# An antibody Fv against a lysozyme inhibitor domain

The starting design is an antibody Fv set against the strands and loops of a C-type lysozyme inhibitor domain-containing protein from Hyphomicrobiales. All structures and binding changes here come from computation, not measurement.

Target: MAVLTLVCGCVDEPKRAPAPAVTNVAAAPSVAGVYDCAEDGRIQVDLTGAGIRVTEADGSVLELPASPPGQQTRFGEGVSAIVIEGREALYMRGRREPWTCTR

Starting Fv: VH: EVQLVESGGGLVQPGGSLRLSCAASGFTSSLDGTHWVRQAPGKGLEWVASIYPGLGSTYYADSVKGRFTISADTSKNTAYLQMNSLRAEDTAVYYCARRYSGRGGGNLYYWGQGTLVTVSS VL: DIQMTQSPSSLSASVGDRVTITCRASQSIGSDLAWYQQKPGKAPKLLIYSASSLASGVPSRFSGSRSGTDFTLTISSLQPEDFATYYCQQHYDFLSYTFGQGTKVEIK

The predicted pose of the binder on its target:
């Protein structure tokens, strides 16, 4: 290809998706996935722009911002929170006892 | 093998202080909480305090708020109960307990052997 | 503040008897109730969690049930090793794990 035209950033989106290589992700990936909370059922964790969305087995949804911003291990607002370390999550829903869950 | 071992109990005068330790071994969860439950001689069980190191949060029964402090050193797999301004009614066997790993709910499955605290003149 | 009222305070029974212990919560706690067995000089042992789920290693003669805010521990055929004190505990509100006052079961 004569080339220089494709070097122009206007051709491909600048690959917003290829954010800093550092965000690739293996274990760092995405904390997203299905977590098994044993007798309490499963939760689905999905990433959002500023945090995560937790969907419980009964269809209930809770959205939690990263707290602090800019990391993928701690999410919380008010009395609700989730902390994710490796394959384990600790999920606190208001003033109810926290669930321990694994993926 | 999963094990909890309490230590630090003893005889202390009213107004004194004592620090209990709960050493944990064999647990696979690093996020779940550790709980202190006490039992006065001939009496029932009373929850005292809980810590969830993953959440960075601590909780206390009203009877001990302001006098007791729960903490943890996760690098040593140990929780502590600092007891200040002790009173005769704090005399009890103190147990530490934890939930079964990977299970939700408040089912305290693992218990230590207990450590006796006696507060008397 | 959730209070757990346990009855009876004590009972005597013979080997083979069916034994029933009740626990009432002062408010709705769903099924967030556990039962413990404690023998003299020993730590409590979890028997039942979530009202009716049998803990690992617990004999099937133990069962738990719920009707509203009333919870029942049943021993279908009492054995000599079941001599102990039994406690219920709510695990709905983690700010206060409230225990019942206990039921002492004596073997006749």
């Amino acid at each position: 290809m004569a080339v220089l035209t494709l070097v122009c950033g206007c051709v491909d989106e600048p690959k917003r998706a290829p954010a800093p290589a550092v965000t690739n992700v293996a274990a760092a990936p995405s904390v997203a996935g299905v977590y098994d909370c044993a007798e309490d059922g499963r939760i689905q964790v999905d990433l959002t722009g500023a945090g995560i969305r937790v969907t419980e087995a009964d269809g209930s949804v809770l959205e939690l911002p990263a707290s602090p911003p800019g990391q993928q291990t701690r999410f919380g607002e008010g009395v609700s929170a989730i902390v994710i370390e490796g394959r384990e999550a600790l999920y606190m829903r208001g003033r109810r006892e926290p669930w321990t869950c694994t993926r | 093998e999963v094990q909890l071992v309490e230590s630090g109990g003893g005889l202390v005068q009213p107004g004194g202080s004592l620090r209990l330790s709960c050493a944990a071994s064999g647990f696979t969860s690093s996020l779940d909480g550790t709980h202190w439950v006490r039992q006065a001689p001939g009496k029932g069980l009373e929850w005292v305090a809980s810590i969830y190191p993953g959440l960075g949060s601590t909780y206390y029964a009203d009877s001990v708020k302001g006098r007791f402090t729960i903490s943890a050193d996760t690098s040593k797999n140990t929780a502590y109960l600092q007891m200040n301004s002790l009173r005769a009614e704090d005399t009890a066997v103190y147990y530490c307990a934890r939930r079964y790993s990977g299970r939700g709910g408040g089912n305290l499955y693992y218990w230590g052997q207990g450590t006796l605290v006696t507060v008397s003149s | 503040d959730i209070q757990m009222t346990q009855s009876p305070s004590s009972l005597s029974a013979s080997v083979g008897d069916r034994v029933t212990i009740t626990c009432r919560a002062s408010q709705s706690i769903g099924s967030d109730l556990a039962w413990y067995q404690q023998k003299p000089g020993k730590a409590p042992k979890l028997l039942i969690y979530s009202a009716s789920s049998l803990a690992s290693g617990v004999p099937s003669r133990f069962s738990g049930s719920r009707s509203g805010t009333d919870f029942t521990l049943t021993i279908s055929s009492l054995q000599p090793e079941d001599f102990a004190t039994y406690y219920c505990q709510q695990h709905y509100d983690f700010l206060s794990y409230t225990f019942g006052q206990g039921t002492k079961v004596e073997i006749k």

Binder residues carry H: (heavy) or L: (light), and target residues have no prefix. Numbering is sequential along each chain.

H:L31, H:Y52 and H:L55 cover a hydrophobic patch formed by V83, L90, M92 and P98. H:R99 makes a salt bridge with E97 and a hydrogen bond to the P98 backbone, while CDR-L3 lies along the R95–P98 loop. Each variant is built on and compared with the template, the best design so far.

## CDR-H3 and CDR-L3 along the target loop

Variant 1, H:R99->H with L:F94->W, is computed to be strongly unfavorable. No reliable pose emerges. Histidine probably cannot replace the arginine's salt bridge to E97, and tryptophan may crowd the loop.

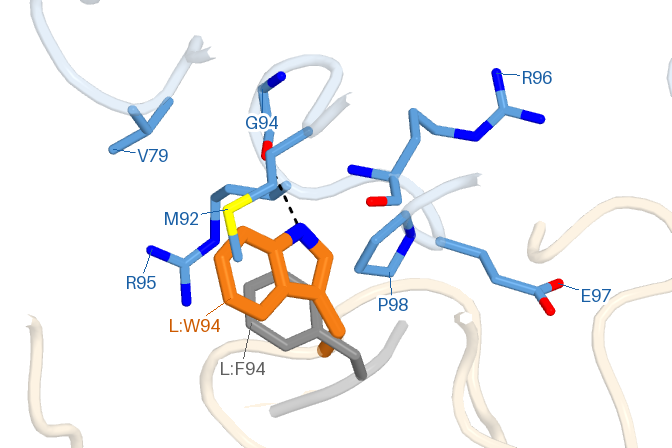
L:F94->W near M92 and R95–P98, with the old side chain gray, the new orange and target residues blue. Throughout, dashed lines are the polar contacts of just the one model drawn; the text follows the consensus of the predictions, so the two can differ.

Variant 2 pairs H:S30->P with L:L95->Y, and the predicted effect is negative. Proline loses the serine's hydrogen bond to E85, and the H:R103 salt bridge to E39 disappears. The tyrosine stays against R95 and also reaches target residue L4.

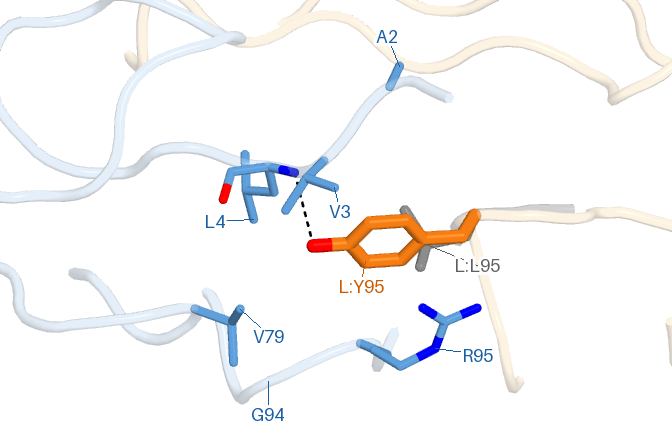
L:L95->Y near target residues L4 and R95.

In variant 3, H:Y52->R and H:G102->S are expected to reduce affinity sharply. The pose is uncertain, but a charged group probably suits L90 and P98 less than the aromatic ring does.

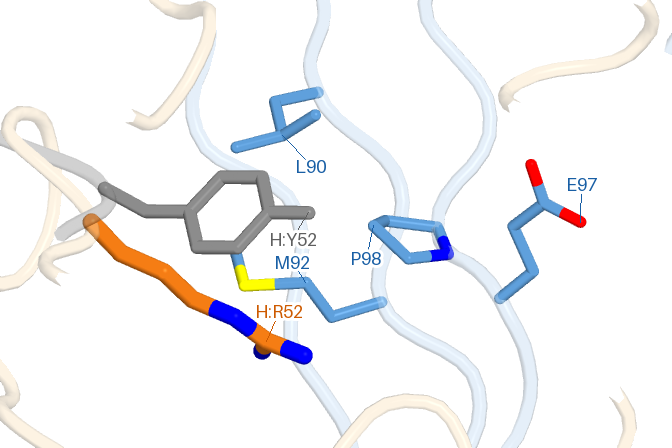
H:Y52->R beside L90 and P98.

Variant 4 combines H:Y52->L, H:R103->L and L:F94->Q, and is predicted to destabilize the complex greatly. It removes two packing rings and the charge paired with E39; the new contacts cannot be modelled with confidence.

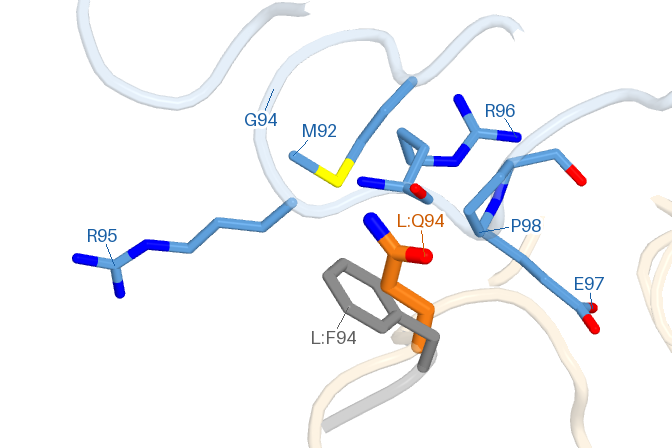
L:F94->Q beside M92 and R95–P98.

H:S29->D, H:P53->W and L:H91->P, in variant 5, are computed to be unfavorable. L:P91 gains packing against E97, but CDR-H1 loses hydrogen bonds to E85 and E88, perhaps because these glutamates repel the aspartate. H:W53 finds no lasting contact.

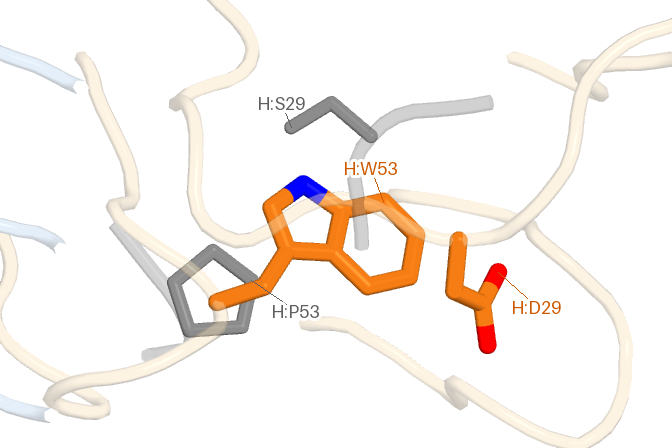
The mutations H:S29->D and H:P53->W.

For variant 6, with H:L31->Y, H:R99->W and L:H91->N, the predicted effect is strongly negative. No dependable pose is found. Tryptophan cannot form the E97 salt bridge, and tyrosine may be too bulky for the leucine's place near V83 and L90.

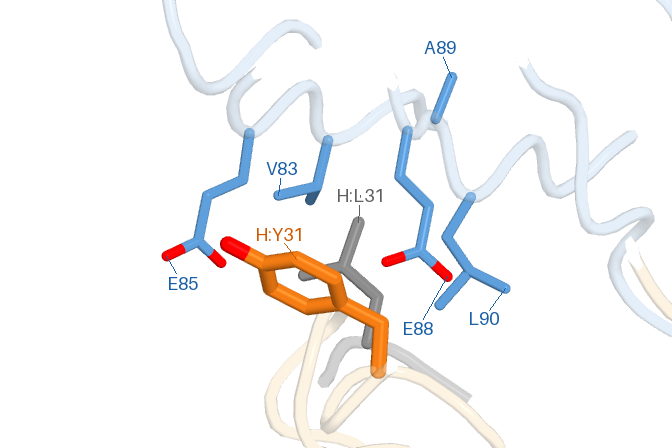
H:L31->Y near V83, E88 and L90.

Variant 7 carries H:S101->A, L:D32->R and L:F94->S, and is predicted to stabilize the complex. L:S94 exchanges the ring's broad packing for hydrogen bonds to the R95 backbone, which plausibly suits a loop with exposed polar groups. The charge reversal at L:32 moves its salt bridge from R96 to D40, while H:101 has no steady contact before or after. No single mutation can be credited, and all three enter the template.

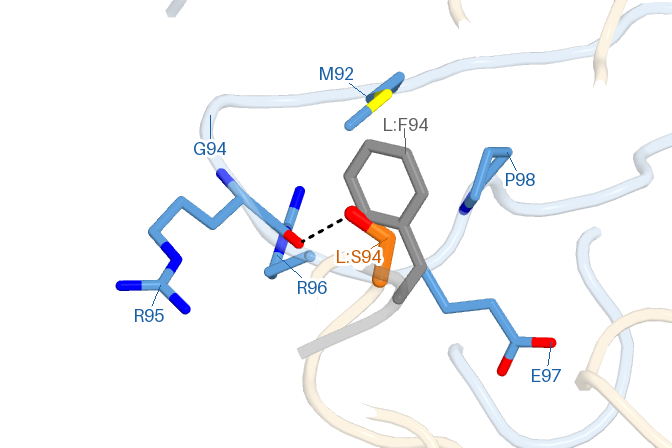
L:F94->S beside R95 and R96.

Variant 8, H:R99->L with L:Y92->F, is expected to reduce affinity greatly. Leucine only grazes T100, giving up the arginine's polar bonds to E97, P98 and T100. The backbone hydrogen bond between L:92 and E97 also goes.

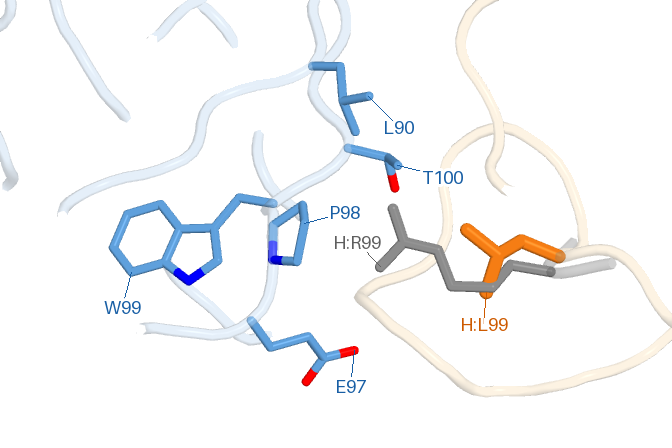
H:R99->L near E97, P98 and T100.

## CDR-H2 and the contacts around E97

In variant 9, H:G54->A and L:L95->Y are computed to be favorable, and both join the template. H:A54 takes over the backbone hydrogen bond to R74 from H:L55, and the H:R103 backbone bonds to T100. L:Y95 rests against R95, as leucine does. This tyrosine also appears in variant 2, so the accompanying mutation or the changed template probably explains the different result.

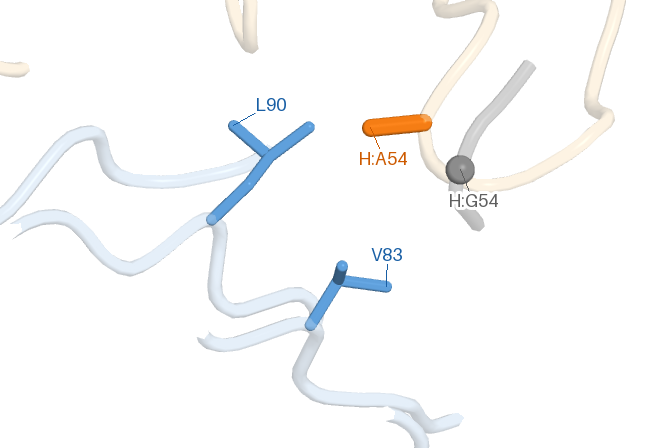
H:G54->A near V83 and L90.

Variant 10 introduces H:R99->K and H:N107->Q, with a negative predicted effect. Lysine holds the P98 backbone but loses the salt bridge and packing with E97, which H:Q107 only brushes. L:R32 also comes close to the like-charged R96.

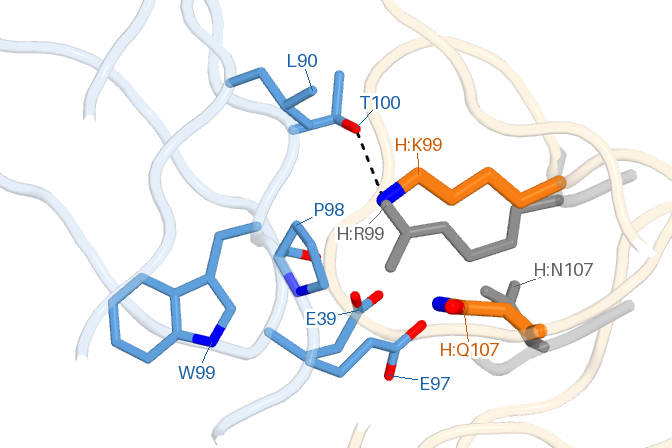
H:R99->K and H:N107->Q near E39, E97 and P98.

H:R99->K, L:H91->Y and L:Y95->V make up variant 11, which is predicted to destabilize the complex. Lysine keeps both polar contacts but no longer packs against E97, and L:Y91 leaves E97 for E39. Valine still touches R95. Charge pairing alone seems insufficient around E97.

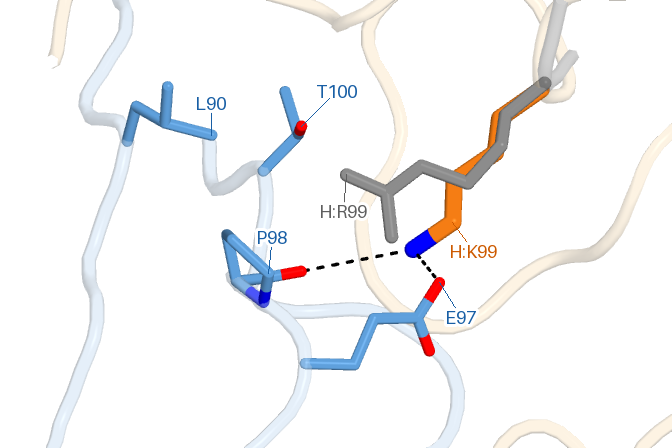
H:R99->K beside E97 and P98.

Variant 12, with H:A54->K, H:L55->I and L:R32->Y, is expected to reduce affinity. H:K54 adds a salt bridge to E85, but the pose shifts and H:I55 trades P98 for V83. L:Y32 contacts R96 and W99 in place of salt bridges to D40 and E97. As in the previous two variants, the H:R103 backbone releases T100.

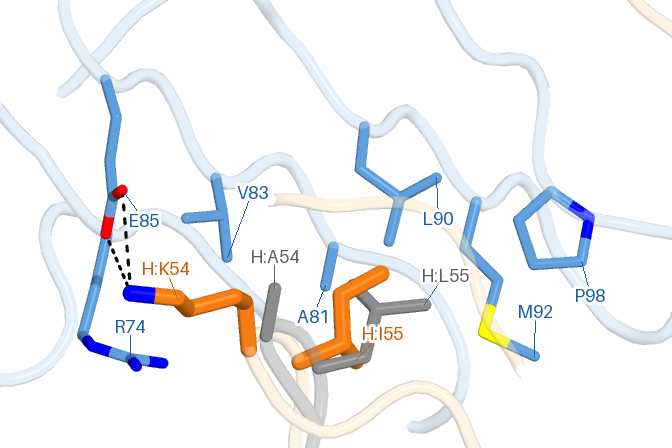
H:L55->I and H:A54->K near V83, E85 and L90.

For H:R99->P with L:Y95->L, variant 13, the predicted effect is strongly negative. Proline makes no lasting target contact, and the Fv moves. Leucine keeps the R95 packing, so losing the arginine is the likelier cause.

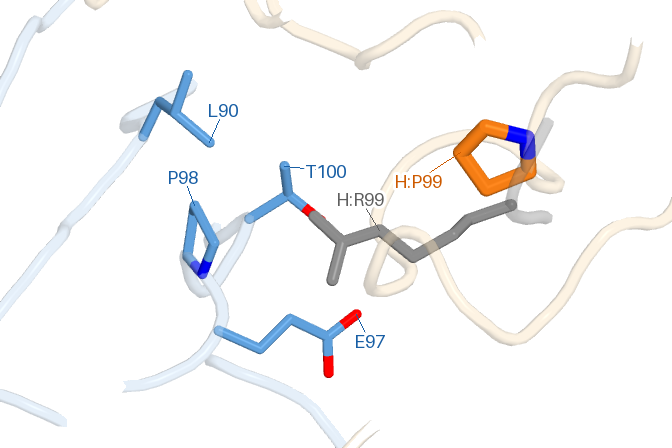
H:R99->P near E97 and P98.

Variant 14 combines H:Y52->V, L:S94->H and L:Y97->R, and is computed to be highly unfavorable. Its pose is unresolved. The mutations remove the rings lying against L90, P98 and E97, along with the hydroxyl bonded to the R95 backbone.

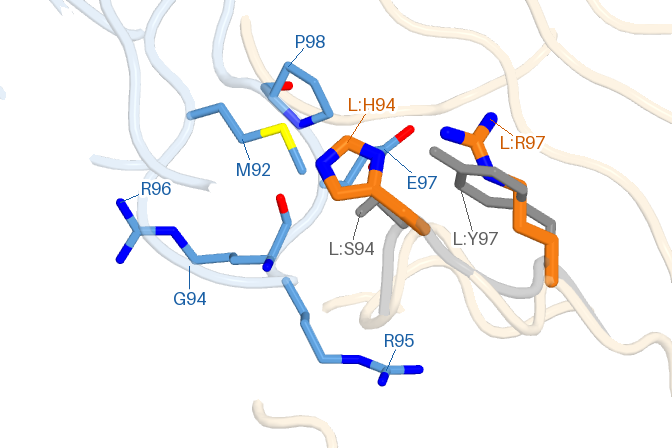
L:S94->H and L:Y97->R beside R95–P98.

In variant 15, H:Y52->E, H:R99->K and L:Y92->N are predicted to destabilize the complex severely. Lysine retains its polar contacts, but the pose shifts, H:E52 and H:L31 both lose L90, and L:N92 loses the backbone bond to E97. A carboxylate probably makes a poor cover for the hydrophobic patch.

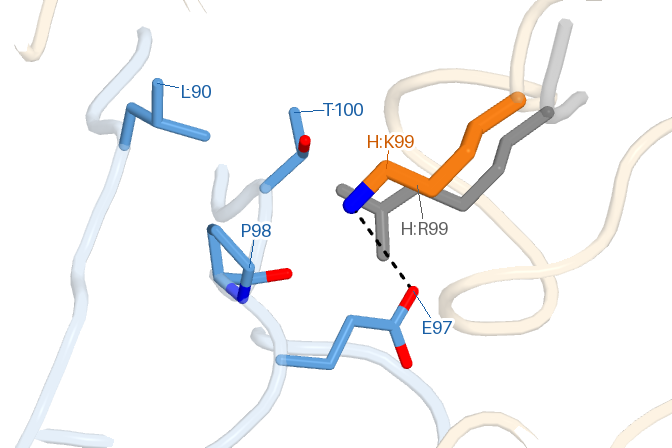
H:R99->K with L90, E97 and P98.

Variant 16, H:R99->K with L:Y95->V, is expected to reduce affinity sharply. Lysine loses E97, valine scarcely reaches R95, and the backbone bonds from H:R103 and L:Y92 break. Variant 11 differs only by L:H91->Y and fares less poorly, suggesting that this tyrosine partly compensates.

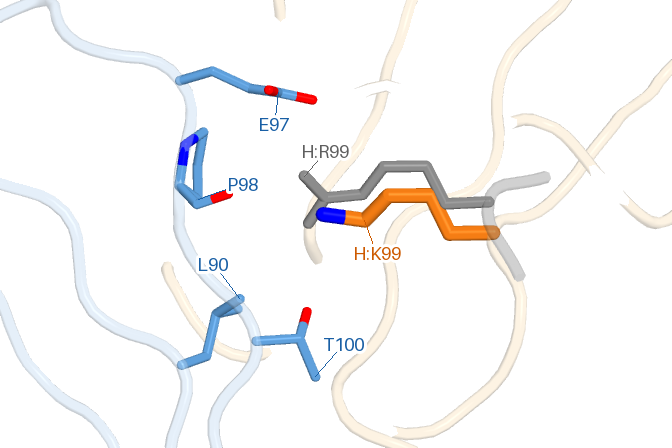
H:R99->K near E97, P98 and T100.

## CDR-H1, CDR-L1 and the light-chain flank

Variant 17, H:L31->M with L:R32->N, is computed to be roughly neutral, and the template stays. Methionine covers much the same surface as leucine. Asparagine gives up the salt bridges to D40 and E97, which may therefore contribute little.

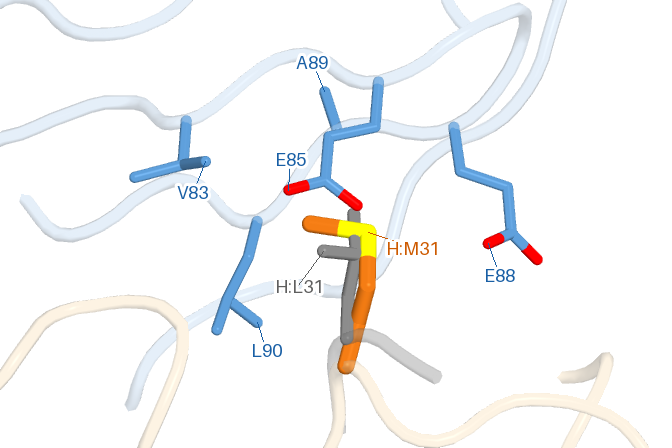
H:L31->M near V83, A89 and L90.

In variant 18, L:R32->G and L:Y97->A are expected to enhance affinity, and both are kept. The arginine's salt bridges and the tyrosine's packing against E97 vanish, and neither new residue steadily touches the target. Elsewhere, the H:G102 backbone bonds to T100, L:Y92 meets R96, and L:S94 bonds to the R96 backbone. Smaller side chains may let neighboring loops settle, and removing the arginine may ease repulsion from R96.

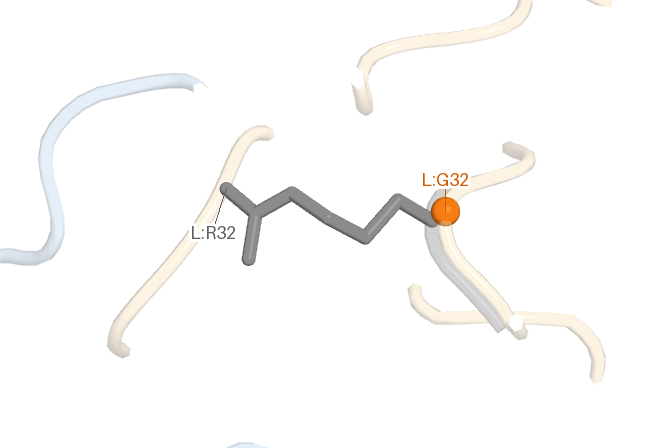
The mutation L:R32->G.

## The whole interface

Variant 18 is the best design, with a confidently modelled interface and a predicted effect that is strongly positive relative to the start. It carries H:G54->A, H:S101->A, L:D32->G, L:F94->S, L:L95->Y and L:Y97->A.

Final Fv: VH: EVQLVESGGGLVQPGGSLRLSCAASGFTSSLDGTHWVRQAPGKGLEWVASIYPALGSTYYADSVKGRFTISADTSKNTAYLQMNSLRAEDTAVYYCARRYAGRGGGNLYYWGQGTLVTVSS VL: DIQMTQSPSSLSASVGDRVTITCRASQSIGSGLAWYQQKPGKAPKLLIYSASSLASGVPSRFSGSRSGTDFTLTISSLQPEDFATYYCQQHYDSYSATFGQGTKVEIK

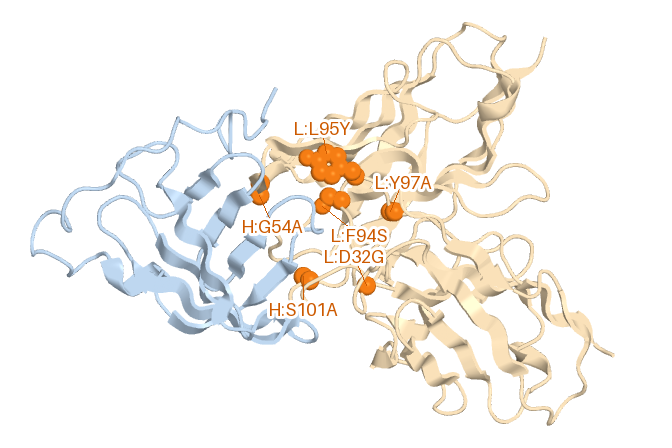
The final complex, with the target pale blue, the binder pale orange and changed side chains as orange spheres.

The predictions favor arginine at H:99, reaching both E97 and the P98 backbone, and tyrosine at H:52 over L90 and P98. Every variant replacing either fares worse, even with lysine at H:99, although neither is ever mutated alone. Nonpolar side chains at H:31 and H:55 complete the cover of the hydrophobic patch.

Around these anchors, the predictions favor small residues and backbone hydrogen bonds: H:A54 at R74, the glycine-rich H:G102–H:G106 stretch along T100, D40 and E97, and L:S94 against the R95–E97 backbone. L:H91 holds E97, the tyrosines L:Y92 and L:Y95 lie against R96 and R95, and L:32 and L:97 can be small. The models argue against shortening H:R99, placing a charge at H:52, or valuing an extra peripheral salt bridge above the fit of these loops.